Side-chain swaps in an antibody Fv against Arcobacter dinitrogenase

The target, Arcobacter dinitrogenase (possibly one domain of it): MIAIPVKSEEENSNLLEEFGKAEYFALINNNKIEILKNEQKDTQEIANWLKDKNVNILISSALKENTFYTLKNNGIKVYCSQENKIKIDEILLKYADGELPILNKLSFLYQKV

The starting Fv: VH: QVQLVQSGAEVKKPGASVKVSCKASGYTFTFFYIHWVRQAPGQRLEWMGDIYLNKGNTGYNQKFKGRVTITRDTSASTAYMELSSLRSEDTAVYYCARGPGNRIASWGQGTLVTVSS VL: DIVMTQSPLSLPVTPGEPASISCRSRQSLLDSDGNNLLAWYLQKPGQSPQLLIYKASIRASGVPDRFSGSGSGTDFTLKISRVEAEDVGVYYCFQYLQSPATFGGGTKLEIK

A model of the two together, with the target as the first chain:
Amino acid sequence: MIAIPVKSEEENSNLLEEFGKAEYFALINNNKIEILKNEQKDTQEIANWLKDKNVNILISSALKENTFYTLKNNGIKVYCSQENKIKIDEILLKYADGELPILNKLSFLYQKV
Amino acid sequence: QVQLVQSGAEVKKPGASVKVSCKASGYTFTFFYIHWVRQAPGQRLEWMGDIYLNKGNTGYNQKFKGRVTITRDTSASTAYMELSSLRSEDTAVYYCARGPGNRIASWGQGTLVTVSS
Amino acid sequence: DIVMTQSPLSLPVTPGEPASISCRSRQSLLDSDGNNLLAWYLQKPGQSPQLLIYKASIRASGVPDRFSGSGSGTDFTLKISRVEAEDVGVYYCFQYLQSPATFGGGTKLEIK
Repeated sequence: MIAIPVKSEEENSNLLEEFGKAEYFALINNNKIEILKNEQKDTQEIANWLKDKNVNILISSALKENTFYTLKNNGIKVYCSQENKIKIDEILLKYADGELPILNKLSFLYQKV
Repeated sequence: QVQLVQSGAEVKKPGASVKVSCKASGYTFTFFYIHWVRQAPGQRLEWMGDIYLNKGNTGYNQKFKGRVTITRDTSASTAYMELSSLRSEDTAVYYCARGPGNRIASWGQGTLVTVSS
Repeated sequence: DIVMTQSPLSLPVTPGEPASISCRSRQSLLDSDGNNLLAWYLQKPGQSPQLLIYKASIRASGVPDRFSGSGSGTDFTLKISRVEAEDVGVYYCFQYLQSPATFGGGTKLEIK
């Protein structure tokens, strides 16, 4: 199960750049997209909620280091979109083609944002 | 590493039909379009139409006036393009391609269709 | 249909020198998100086309940084900072803003 923070309830919505402010998440498998409203109060609650939905992959913009470790500690791998104005279908193409960088601890040694 | 593998070259007579297959291999979501693009010898690339793999909705270039039918089989990760009432000017390499919306990201190897008397 | 016009039709270059290819659309290619829905493809001799640039300026994965795209609205340019022998082929611009999606006429890059 893949999760993407998104701006709206539209089936092919845009990535929301700020993970913690996402009002909606797209939950995705090979043939179904489900847009869910995020009612969680903070990053730890979001991570627990995603884990309870069997999410093991998040595709997001760049994250703060503490947010990354919160997700990692809940068994969620994080891939980073380099584009800000990008829709779900383009993100999924890049993921399927191996074009999205995975975040790890080395990402934060040299990351500017 | 998705690859698009097309069916082999075909030789047809005027008035016949041809059906070209395009199979996606590797990891594939259904949230992409398969596009069909042809290239007659020495000519530019020409977009023919597409299909959304998830819902099966199609779009066509009106230049072909309903001679093109695009279908898919999601269980086989395969799209098909059928061109009917073939003419000699339909001699071309036919490509399938995959991408989000109208954009083309990756291409199949091409299928030569030769229409001759 | 959005008409796409490329120039030049033929572009002989000496290896190591720069090249520039122009593409003009009859209509603006900006979408509601502010993206220019313009792509560039290279078709090497005997091969399928390959994506070089999308959204006018974004290089596809694995494309060398000597390739760059620029422009907005109706006027777009592909530049190759130092042409190499492997760059020979036909370059196509492509609009994907609206259906039918349309290609430019192509620019044949040759080593002279």

The site centres on a helical stretch from Asp89 to Asp97, where acidic side chains surround hydrophobic Leu92, Leu93 and Ala96. Beside it lie Ile28 to Ile33 and a loop carrying Glu83 and Lys85. Binder residues are marked VH or VL and numbered sequentially along each chain; unmarked residues are the target's. All structures and binding effects here are computed, not observed.

1. Problem: Is tyrosine in place of VH Arg103 predicted to improve binding? Solution: Yes, predicted binding goes up. The arginine's salt bridge to Glu90 gives way to ring packing on the same residue. VL Lys55 picks up a bridge to Glu90, while VL Asp33 loses a backbone hydrogen bond to Lys85. Glu90 thus gains packing and keeps a positive partner, which may explain the gain. This variant becomes the current lead.

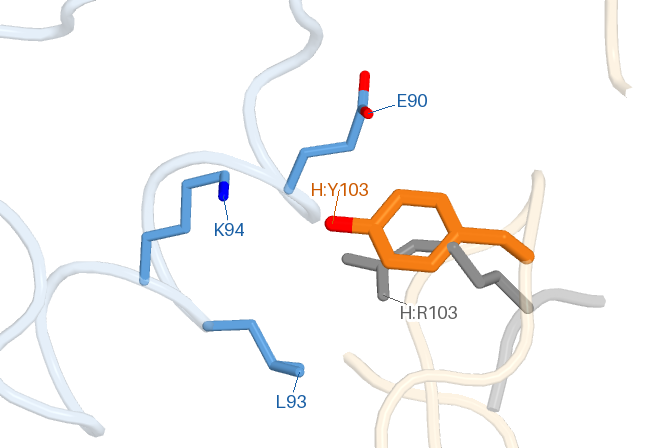
Tyrosine (orange) in place of VH Arg103 (gray), with target Glu90, Leu93 and Lys94 (blue). These views use one predicted model apiece and draw its polar contacts as dashes; only those that persist from model to model count as bonds in the text.

2. Problem: If the binder carried serine in place of VH Asn54, would modelled binding strengthen? Solution: No, it stays about the same. In the current lead this CDR-H2 asparagine only grazes Asn31, so little seems lost when serine makes no lasting contact. The backbone of VH Thr28 gains a hydrogen bond to Asn31. The swap is not kept.

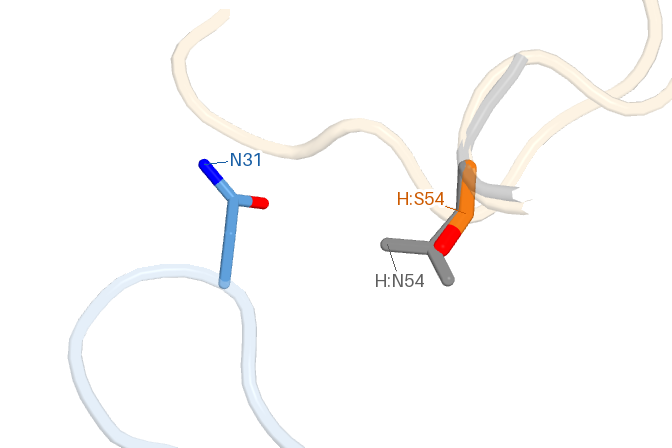
Serine in place of VH Asn54, beside Asn31.

3. Problem: Do histidine in place of VH Thr30, isoleucine in place of VH Pro100, threonine in place of VL Asp33 and asparagine in place of VL Ile58 together favour binding? Solution: They strongly disfavour it in the prediction and are dropped. No reliable complex emerges. The swaps put at risk the proline's packing on Asp89, Glu90 and Leu93, the aspartate's hydrogen bond to Asn14 and the isoleucine's packing on Glu83, but none can be singled out.

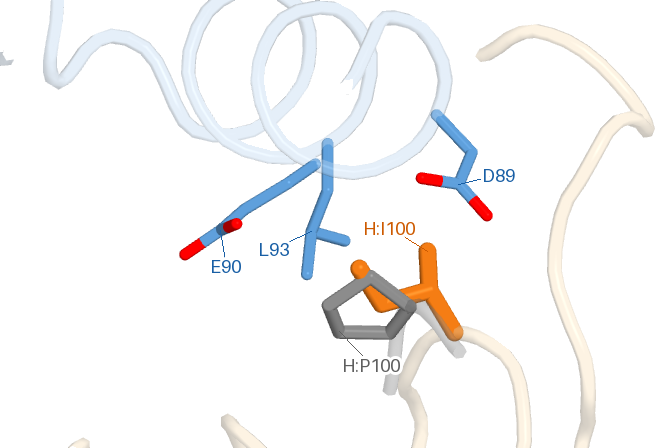
Isoleucine in place of VH Pro100, with Asp89, Glu90 and Leu93.

4. Problem: How would tyrosine in place of VL Lys55 change engagement with the target? Solution: It weakens predicted engagement. This CDR-L2 lysine bridges both Glu83 and Glu90 and hydrogen-bonds to the Lys85 backbone. Tyrosine packs on and hydrogen-bonds to Glu90 alone, and the bridge from VH Lys55 to Glu11 also disappears. A neutral ring seems a poor substitute between two carboxylates, so lysine stays.

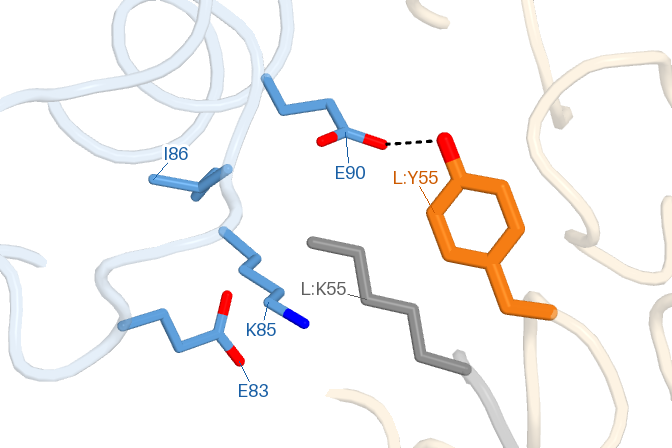
Tyrosine in place of VL Lys55, with Glu83, Lys85, Ile86 and Glu90.

5. Problem: How does a variant rank with phenylalanine in place of VH Tyr27, isoleucine in place of VH Phe31, asparagine in place of VL Tyr54 and lysine in place of VL Ser61? Solution: Below the current lead in predicted binding, so it is discarded. VH Phe27 leaves Leu93 and Ala96, VH Ile31 misses Lys32, and VL Asn54 trades hydrogen bonds to Glu83 and Lys94 for one to Glu90. A new bond from VL Lys61 to the Gly98 backbone apparently cannot compensate.

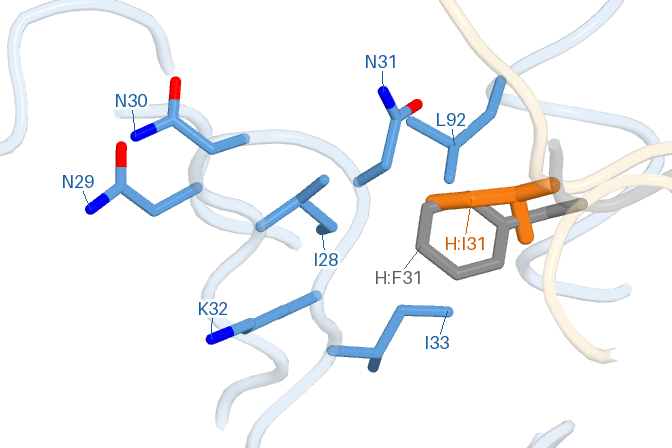
Isoleucine in place of VH Phe31, with Ile28 through Ile33 and Leu92.

6. Problem: Does isoleucine in place of VH Thr30 improve binding? Solution: No, computed binding stays about the same. Threonine brushes Asn31 and isoleucine packs against it, but a hydrophobic group probably earns little beside this polar residue. Threonine stays.

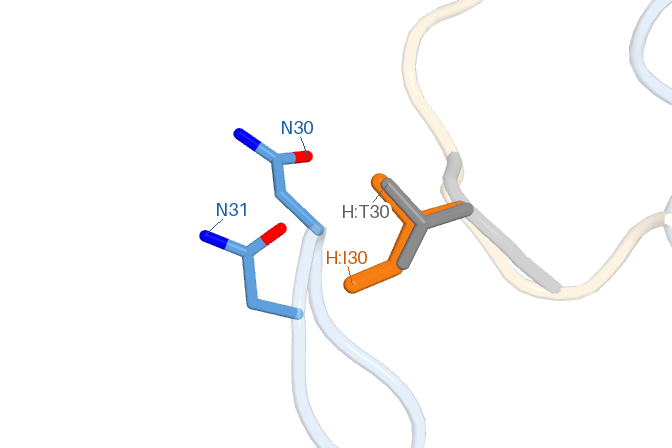
Isoleucine in place of VH Thr30, near Asn30 and Asn31.

7. Problem: With lysine in place of VH Phe31, would binding get stronger? Solution: No, it is predicted to weaken sharply, with no dependable pose. The CDR-H1 ring lies against Asn31, Lys32, Ile33 and Leu92. Lysine removes that flat surface and would bring a charge among hydrophobic side chains, a likely cause. The swap is rejected.

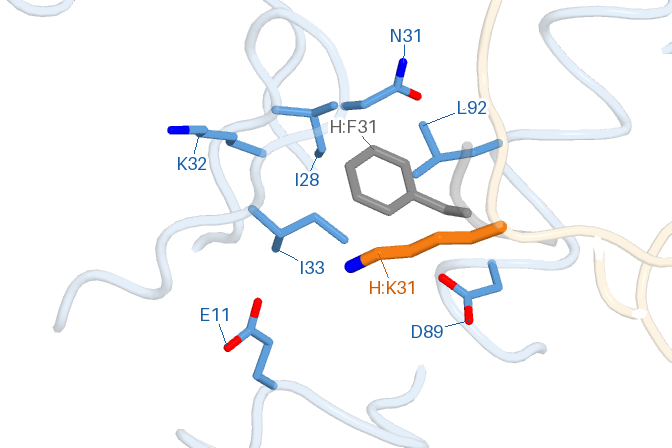
Lysine in place of VH Phe31, with target residues including Ile28, Ile33 and Leu92.

8. Problem: Does glutamine in place of VH Phe32 favour binding or disfavour it? Solution: The prediction favours it. The ring hardly reaches Leu93, whereas glutamine packs against it. VH Phe29 gains contact with Ala96, although VH Tyr103 loses its packing on Glu90. A slimmer, flexible side chain may let CDR-H1 settle better on the helix. This becomes the current lead.

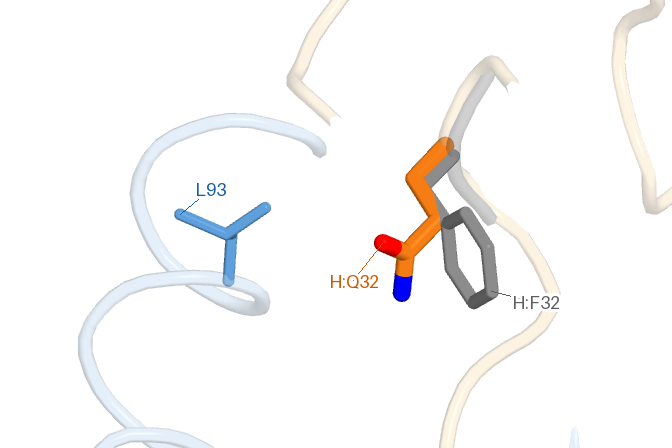
Glutamine in place of VH Phe32, beside Leu93.

9. Problem: How would lysine in place of VH Gly101, isoleucine in place of VH Ala105, asparagine in place of VL Leu37 and valine in place of VL Ala101 change engagement? Solution: They strengthen modelled engagement, and all four are carried forward. VH Lys101 keeps the backbone hydrogen bond to Asp89, VH Ile105 still packs on Leu93, and neither VL position makes steady contact. VH Phe29 shifts from Ile28 and Tyr95 to Leu93, while VH Phe31 gains Ile28. Fuller cover of Leu93 and positive charge near an acidic helix could help, but no swap is tested alone.

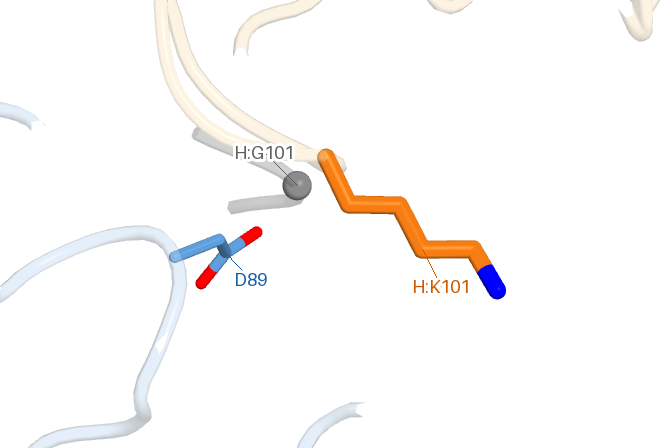
Lysine in place of VH Gly101, beside Asp89.

10. Problem: Where does a variant rank with aspartate in place of VH Phe31, serine in place of VH Ile105, arginine in place of VL Asn35 and serine in place of VL Lys55? Solution: Far below the current lead in predicted binding, and it is dropped. No trustworthy pose is found. Two hydrophobic contacts turn polar, the lysine bridging Glu83 and Glu90 goes, and arginine replaces a partner of positively charged Lys85. Any of these could contribute.

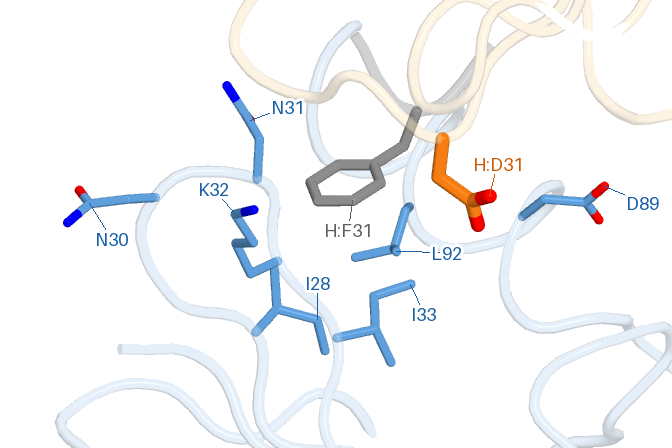
Aspartate in place of VH Phe31, with target residues including Ile28, Ile33, Asp89 and Leu92.

11. Problem: Do tyrosine in place of VH Phe29, arginine in place of VH Gly99, proline in place of VH Ile105 and phenylalanine in place of VL Asn35 improve binding? Solution: No, predicted binding is much worse, and none is kept. VH Tyr29 abandons Leu92, Leu93 and Ala96 for Ile28, and VH Arg99 finds no steady partner. VH Pro105 still touches Leu93, but VH Gln32 does not. VL Phe35 packs on Leu15, Lys85 and Lys87 but loses the hydrogen bond to the Lys85 backbone. A looser grip on the helix is a plausible cause.

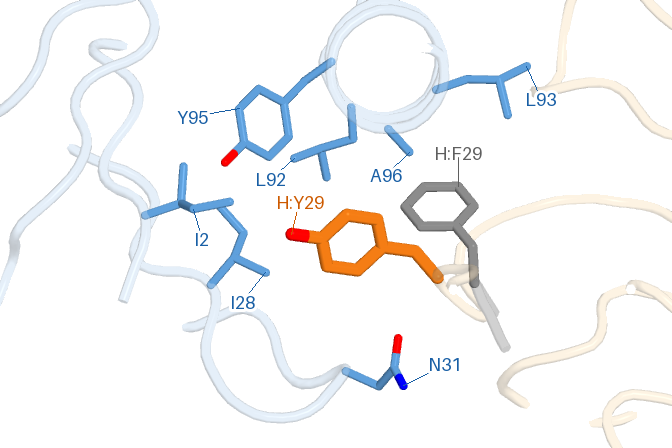
Tyrosine in place of VH Phe29, with target residues including Ile28, Leu92, Leu93 and Ala96.

12. Problem: If the binder carried tyrosine in place of VH Phe31, proline in place of VH Gln32, glutamine in place of VH Tyr103 and arginine in place of VH Ile104, would binding strengthen? Solution: No, it is expected to weaken greatly, and the set is discarded. The complex cannot be placed with confidence. Proline could distort CDR-H1, and the ring on Glu90 is gone, but the cause is unresolved.

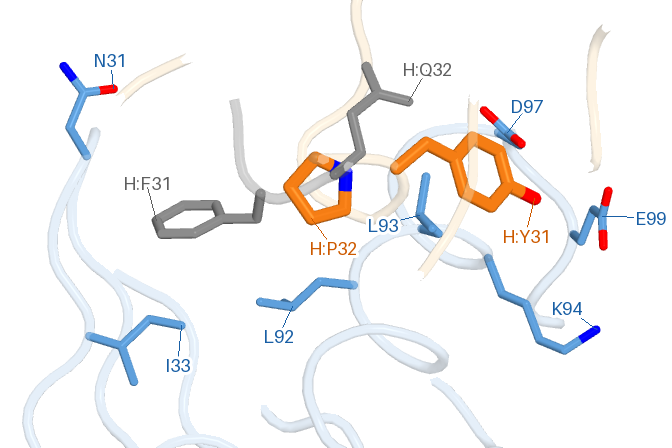
Tyrosine in place of VH Phe31 and proline in place of VH Gln32, laid onto the current lead's pose near Asn31, Ile33, Leu92 and Leu93.

13. Problem: Does valine in place of VH Pro100 favour binding or disfavour it? Solution: It disfavours predicted binding. Valine keeps the packing on Glu90 and Leu93 and adds Asp89, while VH Thr30 loses its hydrogen bond to Asn31. The local contacts do not explain the drop; proline may hold CDR-H3 in a useful shape. It stays.

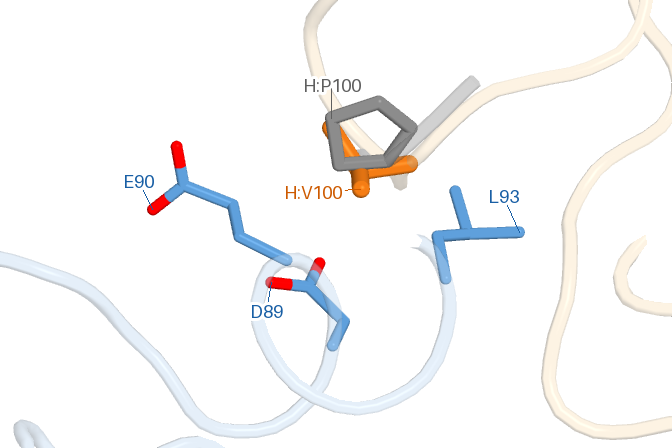
Valine in place of VH Pro100, with Asp89, Glu90 and Leu93.

14. Problem: How would tyrosine in place of VH Phe31, by itself, change engagement? Solution: Predicted engagement is about unchanged. The ring still packs on Ile28, Lys32, Ile33 and Leu92. New hydrogen bonds to the Asn29 and Lys32 backbones seem offset by the loss of those from VH Thr30 and VH Asn54 to Asn31. Phenylalanine stays, and tyrosine alone is unlikely to account for variant 12.

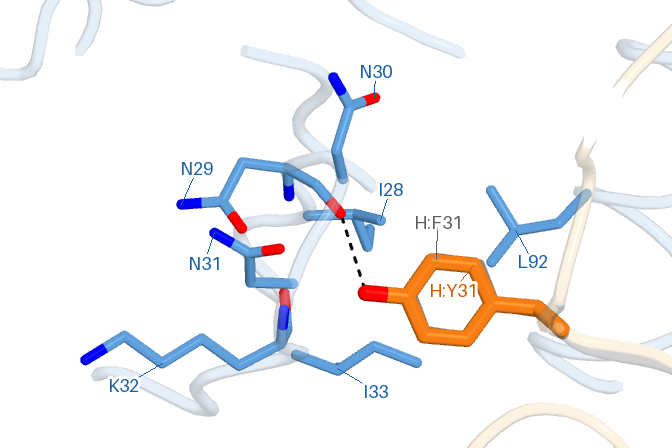
Tyrosine in place of VH Phe31, with Ile28 through Ile33 and Leu92.

15. Problem: How does methionine in place of VH Gly99 rank against the current lead? Solution: Far below it in computed binding, so glycine stays. Both residues only skim Leu93, but VH Phe29 loses Leu93 and VH Phe31 loses Asn30. CDR-H3 may lack room for a large side chain here or need glycine's backbone freedom, which would also fit variant 11.

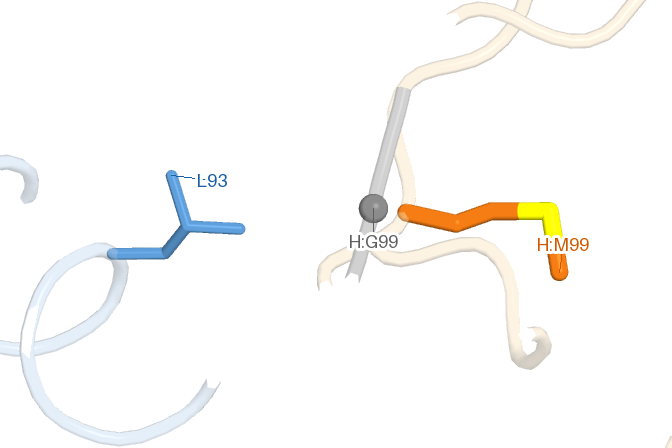
Methionine in place of VH Gly99, beside Leu93.

16. Problem: Does serine in place of VH Arg98 improve binding? Solution: No, predicted binding is worse. Arginine forms a salt bridge with Asp97, while short, neutral serine holds no target contact. Losing that charge pair is the likely cause, and arginine is retained.

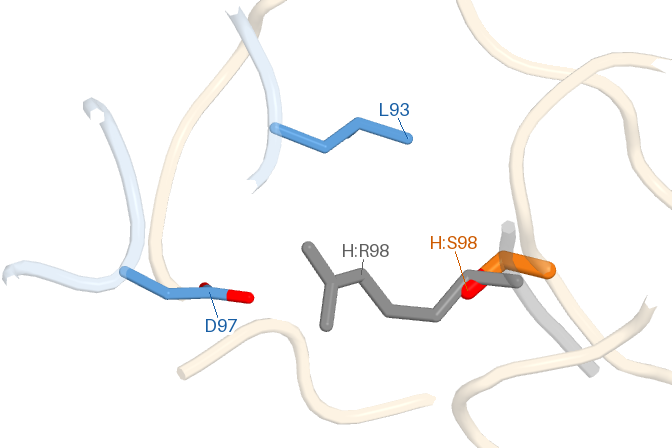
Serine in place of VH Arg98, with Leu93 and Asp97.

17. Problem: With tryptophan in place of VH Phe29, histidine in place of VH Gly99, glutamate in place of VL Asp33 and serine in place of VL Gly34, would binding get stronger? Solution: No, modelled binding falls steeply, leaving no credible pose, and the set is dropped. All four side chains grow, at positions facing the helix, Asn14 and Lys85. Variant 15 makes the loss of VH Gly99 a suspect, without clearing the others.

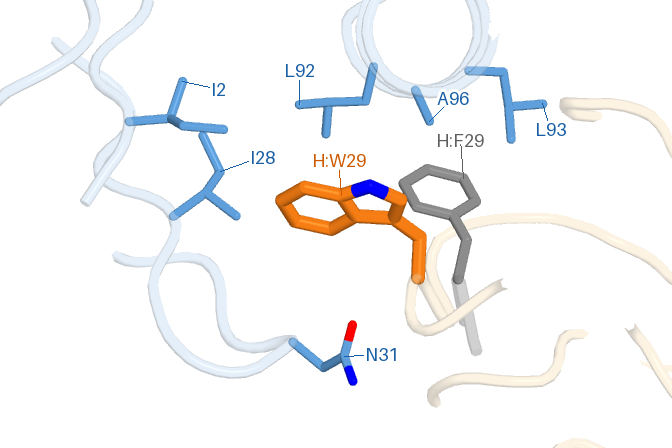
Tryptophan in place of VH Phe29, with target residues including Leu92, Leu93 and Ala96.

The best design is variant 9, which also carries the swaps from variants 1 and 8. It has a confidently modelled interface and far better predicted binding than the start.

Its sequence: VH: QVQLVQSGAEVKKPGASVKVSCKASGYTFTFQYIHWVRQAPGQRLEWMGDIYLNKGNTGYNQKFKGRVTITRDTSASTAYMELSSLRSEDTAVYYCARGPKNYIISWGQGTLVTVSS VL: DIVMTQSPLSLPVTPGEPASISCRSRQSLLDSDGNNNLAWYLQKPGQSPQLLIYKASIRASGVPDRFSGSGSGTDFTLKISRVEAEDVGVYYCFQYLQSPVTFGGGTKLEIK

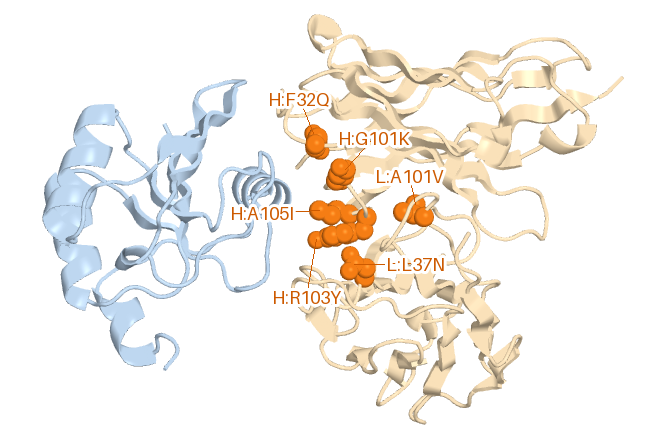
The final complex, with the target pale blue, the binder pale orange and side chains that differ from the start as orange spheres.

What does this target want? The predictions favour an aromatic ring at VH 31, phenylalanine or tyrosine, against Ile28, Ile33 and Leu92. The helix is covered by VH Phe29, Gln32, Pro100 and Ile105, all meeting Leu93; glutamine is preferred to phenylalanine at VH 32. Positive side chains suit the surrounding acids, with VH Arg98 at Asp97 and VL Lys55 between Glu83 and Glu90, while VH 103 does better as tyrosine than arginine. VH 30 and VH 54 tolerate isoleucine and serine respectively, without gain. The predictions advise against charge at VH 31, bulk at VH Gly99, replacing VH Pro100, and giving up the salt bridges of VH Arg98 or VL Lys55.